Side-chain changes in a nanobody against FMN dependent NADH:quinone oxidoreductase

A helix glutamate, cradled by the backbone of a nanobody loop, marks the site studied here on the FMN dependent NADH:quinone oxidoreductase from Bacillales. All structures and outcomes below are computed predictions, untested by experiment.

Target sequence: MNILQLMAHPDYNNQKRAANRLADVALETLQEKLNGQGTIEVLNIYDPNNFIPQITADTLNFTNPNEMSAERLKNHEAQYKLIKQWKSADYIYIYMPLHNWNVPAKFKDYLDNILTARETFKYTETGSVGLMSDETTKVTFILTSGSEYDTNYRYVNLDIAPQYMRGVLHMMGINQMKLIRAQGLDIFTNDKEEIMKSAEKELVGYINSQSF

Starting nanobody: QVQLQESGGGLVQAGGSLRLSCAASGRTDSIHSMGWFRQAPGKEREFVAAIGRLGRFKKYVDSVKGRFTISRDNSKNTVYLEMNSLKPEDTAVYYCGARTTRSDRFYKAEEINYWGQGTQVTVSS

Numbering is sequential along each chain and follows no antibody scheme. The glutamate is target E28, which hydrogen bonds to the backbone of binder R53, L54, R56 and F57 in CDR2. CDR1 reaches target Q15 and D24, and R102 of CDR3 forms a salt bridge with that same aspartate. Each mutant is made from, and compared with, the best design so far, called the template.

Changing L to I at position 54 is expected to strengthen the complex. Both residues lie against target V25 and E28 and keep the backbone bond to E28, so the contacts do not explain the gain. The mutant becomes the template.

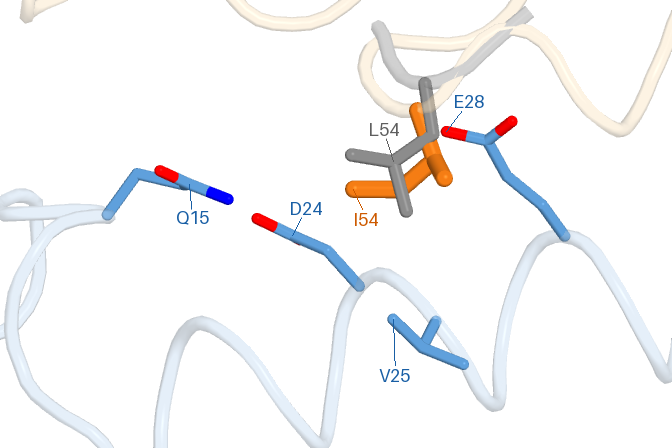
L to I at position 54 beside target Q15, D24, V25 and E28, with the old side chain gray, the new one orange and target residues blue. Each close-up shows one of several predicted models, with close polar atoms joined by dashes; the text follows the consensus of the predictions, so the two can differ.

With R to W at position 53, the binder is expected to bind much more tightly. Tryptophan, like arginine, rests on target Q15 and bonds through its backbone to E28, while binder I31 regains a backbone hydrogen bond to target Q15 seen in the starting design. The broad, rigid indole may steady that glutamine against CDR1. The change is kept.

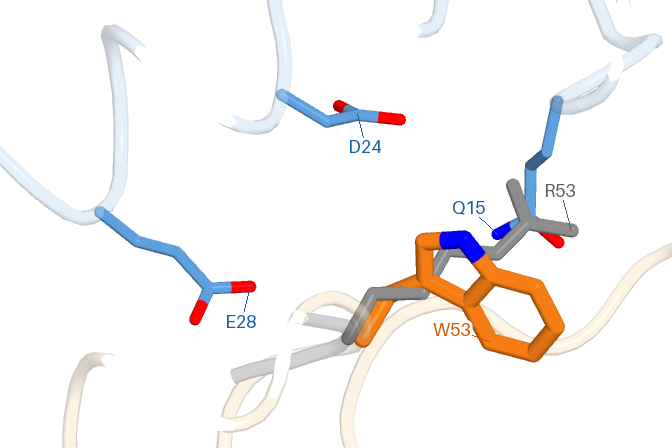
R to W at position 53, with target Q15, D24 and E28.

The mutant with R to S at position 56 looks like a large step backward in the prediction. The arginine lies along target E28, T29 and V204, hydrogen bonds to T29 and forms a salt bridge with E32. With serine, which is probably too short to span this surface, no reliable complex emerges. The template keeps R56.

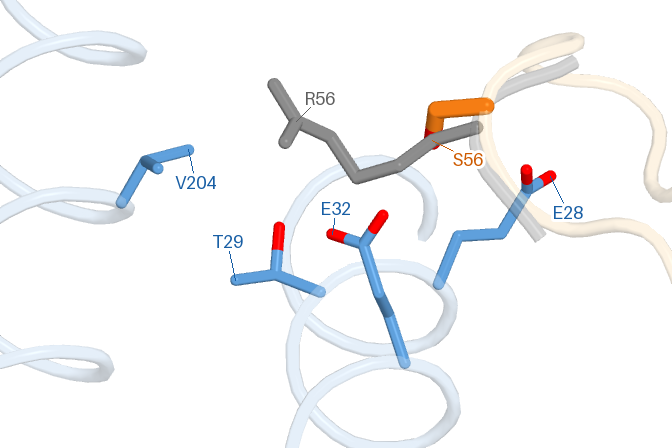
R to S at position 56, laid onto the template's pose, with target E28, T29, E32 and V204.

The binder is next changed from F to Y at position 57, with no net effect on predicted binding. Either ring covers target E28, Q31 and E32, and the backbone bond to E28 persists. The added hydroxyl appears to find no partner, and F57 stays.

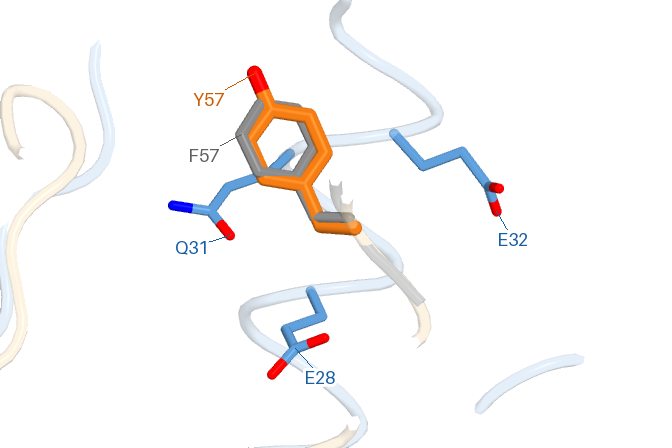
F to Y at position 57, with target E28, Q31 and E32.

A binder with S to T at position 30, H to N at 32, F to H at 57 and R to T at 105 is predicted to outbind the template. Binder H57 keeps the ring's packing and adds a hydrogen bond to target E32, and binder T30 newly meets target N13. At position 32, a hydrogen bond to target D24 gives way to glancing contact with D24 and L27, while position 105 has no stable contact before or after.

Elsewhere, the backbones of binder T28 and D29 gain bonds to target Q15, and binder W53 reaches target R21, although binder R56 loses its packing on target T29 and its salt bridge with E32. No single change can be credited, and all four are carried forward.

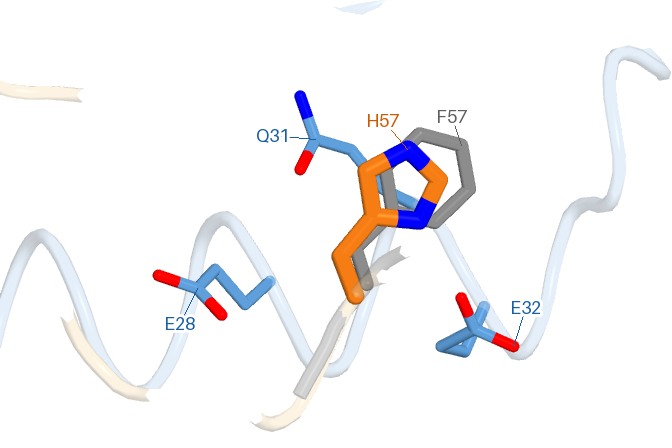
F to H at position 57, with target E28, Q31 and E32.

Combining I to T at position 31, G to A at 52, T to V at 100 and R to K at 102 is expected to weaken the complex greatly. In the template, binder R102 lies against target M7, L27 and V42 and pairs with D24, and the backbone of binder I31 bonds to target Q15. Positions 52 and 100 only graze target E28 and N13, respectively. The mutant cannot be placed with confidence and is dropped. Lysine keeps the charge but lacks arginine's flat guanidinium group, a plausible cost that cannot be separated from the other changes.

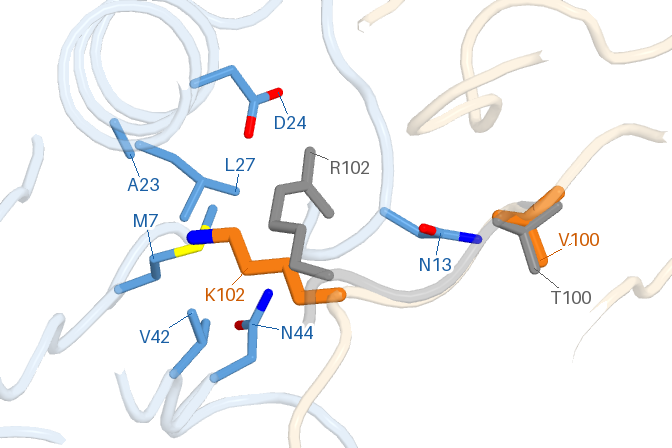
R to K at position 102 and T to V at 100, laid onto the template's pose, with target residues including M7, N13, D24, L27 and V42.

With R to S at position 56, now in the newer template, the binder is expected to bind far less tightly. Here the arginine keeps its backbone bond and lies against target E28 and V204 without a salt bridge, yet serine again leaves the binding mode unresolved. This suggests that the long side chain matters beyond any one ion pair. R56 remains.

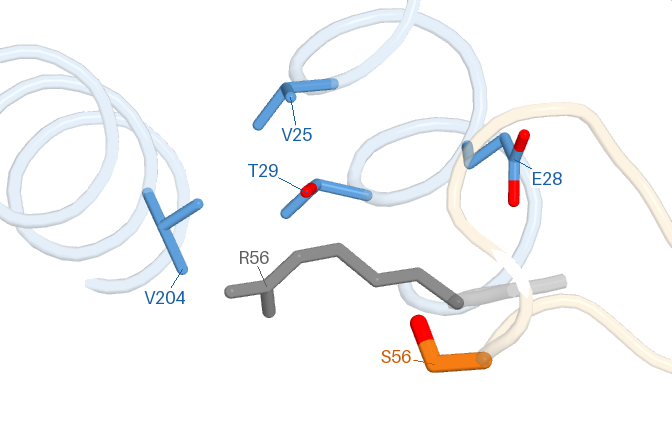
R to S at position 56, laid onto the template's pose, with target V25, E28, T29 and V204.

The mutant with D to F at position 29 and D to P at 104 looks like an improvement as modelled. Binder F29 preserves the backbone bonds to target Q15 and adds packing against N14 and K16. Binder P104 still sits on target I40 but gives up the aspartate's hydrogen bond to its backbone. Binder R102 also loses contact with target V42, and binder S103 its backbone bond to target Q31. New packing or a stiffer CDR3 may outweigh these losses, and both changes enter the template.

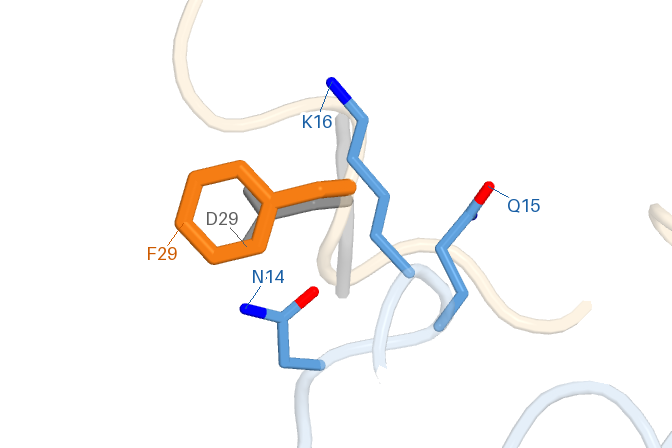
D to F at position 29, with target N14, Q15 and K16.

The binder is then changed from F to R at position 29, and computed binding stays about level. Arginine also lies along target N14 and K16 and keeps the backbone-to-backbone bond with Q15, though another bond to Q15 is lost. A long side chain seems to serve as well as a ring. The template retains F29.

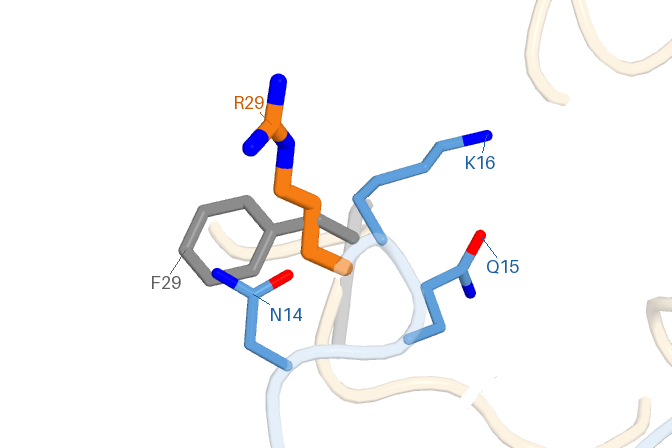
F to R at position 29, with target N14, Q15 and K16.

A binder with F to D at position 29, N to H at 32, W to R at 53 and I to L at 54 is predicted to fall far short of the template. Each change restores a starting residue, yet together they yield no dependable pose. Among the residues replaced, W53 by now packs against target Q15, R21 and D24 and hydrogen bonds to D24, I54 covers target D24, V25 and E28, and F29 meets target N14 and K16. This mutant cannot show which loss matters most, and it is set aside.

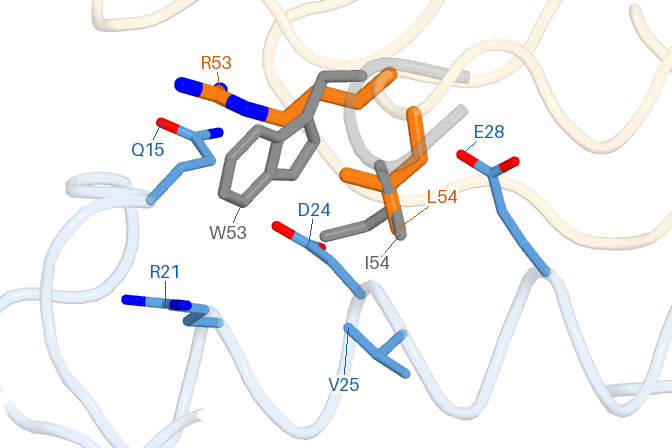
W to R at position 53 and I to L at 54, with target Q15, R21, D24, V25 and E28.

Changing G to L at position 52, W to Q at 53, I to L at 54 and R to T at 102 is expected to weaken the complex severely. No convincing arrangement is found. The changes add bulk near target E28, replace the side chains covering target D24, and remove the arginine that pairs with D24 and touches M7. Any of these could contribute, and none is kept.

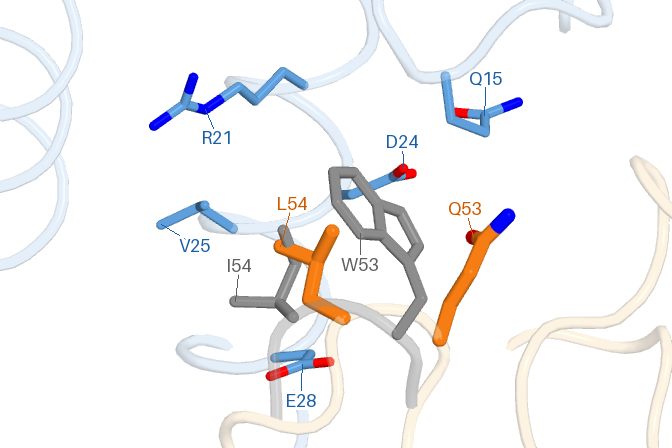
I to L at position 54 and W to Q at 53, with target Q15, R21, D24, V25 and E28.

With I to D at position 54, the binder is expected to bind much less tightly, and its placement becomes uncertain. Isoleucine offers a nonpolar surface to target V25, between the acidic D24 and E28. A carboxylate there would probably lose that packing and repel both neighbours. I54 stays.

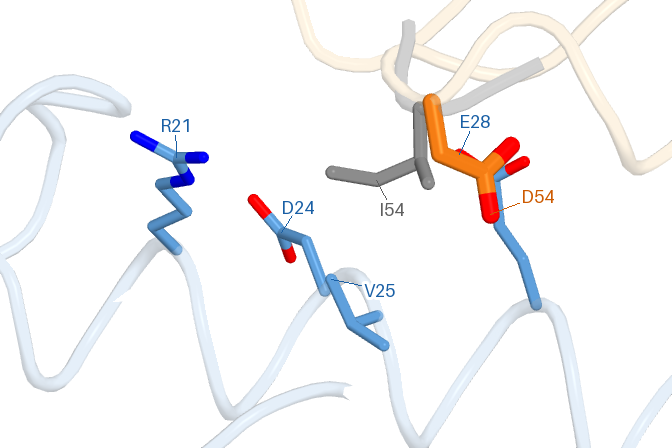
I to D at position 54, laid onto the template's pose, with target R21, D24, V25 and E28.

The mutant with P to N at position 104 looks like a major setback in the prediction. Proline rests on target I40, whereas asparagine only brushes Q31, T39 and I40. Binder R56 and R102 regain contact with target T29 and V42, respectively, but binder W53 loses its hold on target R21 and D24. Asparagine may anchor CDR3 poorly, offering neither proline's rigidity nor the earlier aspartate's hydrogen bond. P104 is retained.

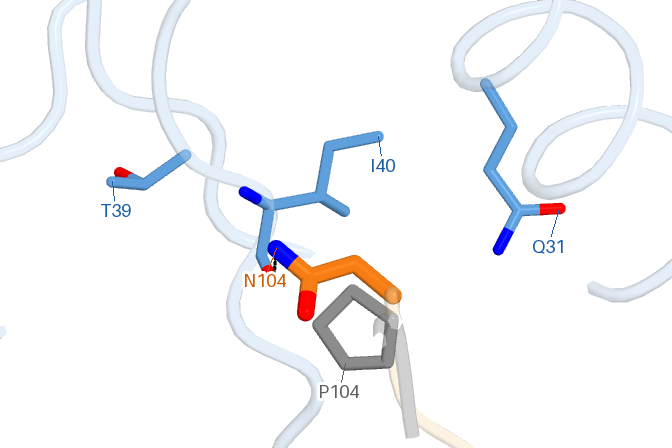
P to N at position 104, with target Q31, T39 and I40.

The binder is changed from F to L at position 106, and essentially no effect on predicted binding follows. Neither residue at this CDR3 position makes lasting contact with the target, and the template is unchanged.

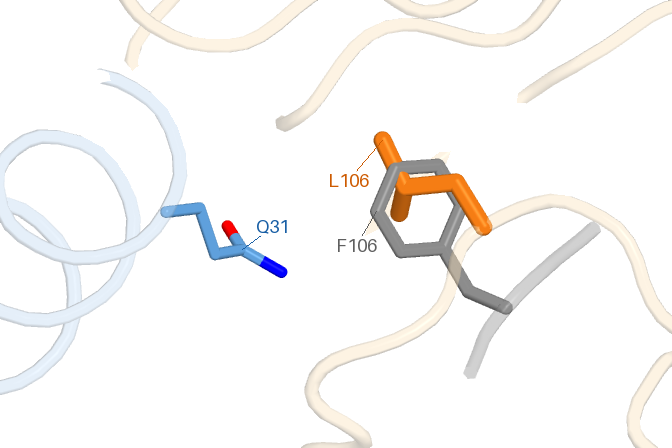
F to L at position 106, with target Q31.

A binder with T to I at position 28, N to S at 32, R to K at 102 and P to V at 104 is predicted to underperform the template by a wide margin. In the template, position 28 bonds to target Q15 through its backbone and position 32 merely skims target D24, so the likelier costs are the arginine paired with D24 and the proline on target I40. That remains an inference, since the changes come together and the mutant has no trustworthy pose. It is discarded.

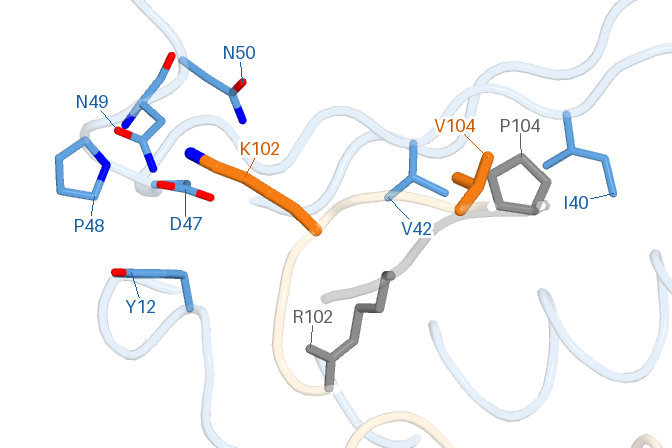
R to K at position 102 and P to V at 104, laid onto the template's pose, with target residues including Y12, I40, V42 and D47.

Changing I to L at position 54 alone is expected to weaken the complex greatly. Isoleucine's fit against target D24, V25 and E28 gives way to an unresolved binding mode, so I54 stays. Leucine is accommodated in the starting design, which suggests that the remodelled interface depends more on a beta-branched shape. This change could also suffice to explain the two earlier combinations that contain it.

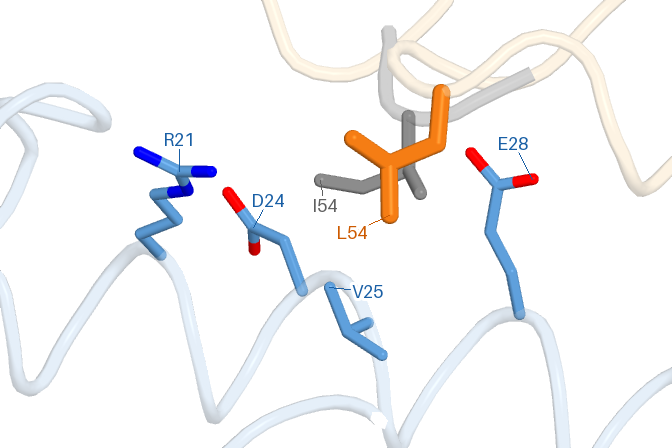
I to L at position 54, with target R21, D24, V25 and E28.

The best design overall carries F29, T30, N32, W53, I54, H57, P104 and T105. Its interface is modelled with confidence, and it is predicted to bind far better than the starting nanobody.

Final sequence: QVQLQESGGGLVQAGGSLRLSCAASGRTFTINSMGWFRQAPGKEREFVAAIGWIGRHKKYVDSVKGRFTISRDNSKNTVYLEMNSLKPEDTAVYYCGARTTRSPTFYKAEEINYWGQGTQVTVSS

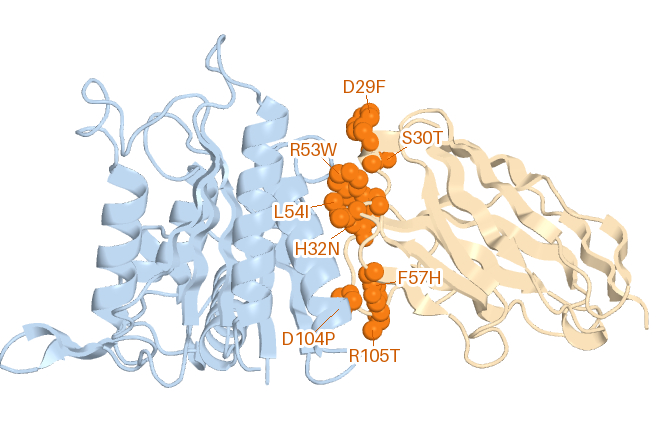
The whole final complex, with the target pale blue, the binder pale orange and side chains that differ from the start as orange spheres.

Against this target, the predictions favor a CDR2 whose backbone, from position 53 to 57, wraps around target E28. Its preferred side chains are tryptophan at 53 against target Q15, R21 and D24, isoleucine at 54 over target V25, and arginine at 56 reaching target V204. Position 57 accepts each ring tried, with histidine adding a bond to target E32. On the flanks, the CDR1 backbone holds target Q15, with a large side chain at 29 along target N14 and K16, while CDR3 sets proline at 104 on target I40 and arginine at 102 beside target D24.

The predictions argue against aspartate at 54, leucine there in the final interface, serine at 56 and asparagine at 104. Replacing binder R102 also looks risky, although it is only ever changed alongside other residues.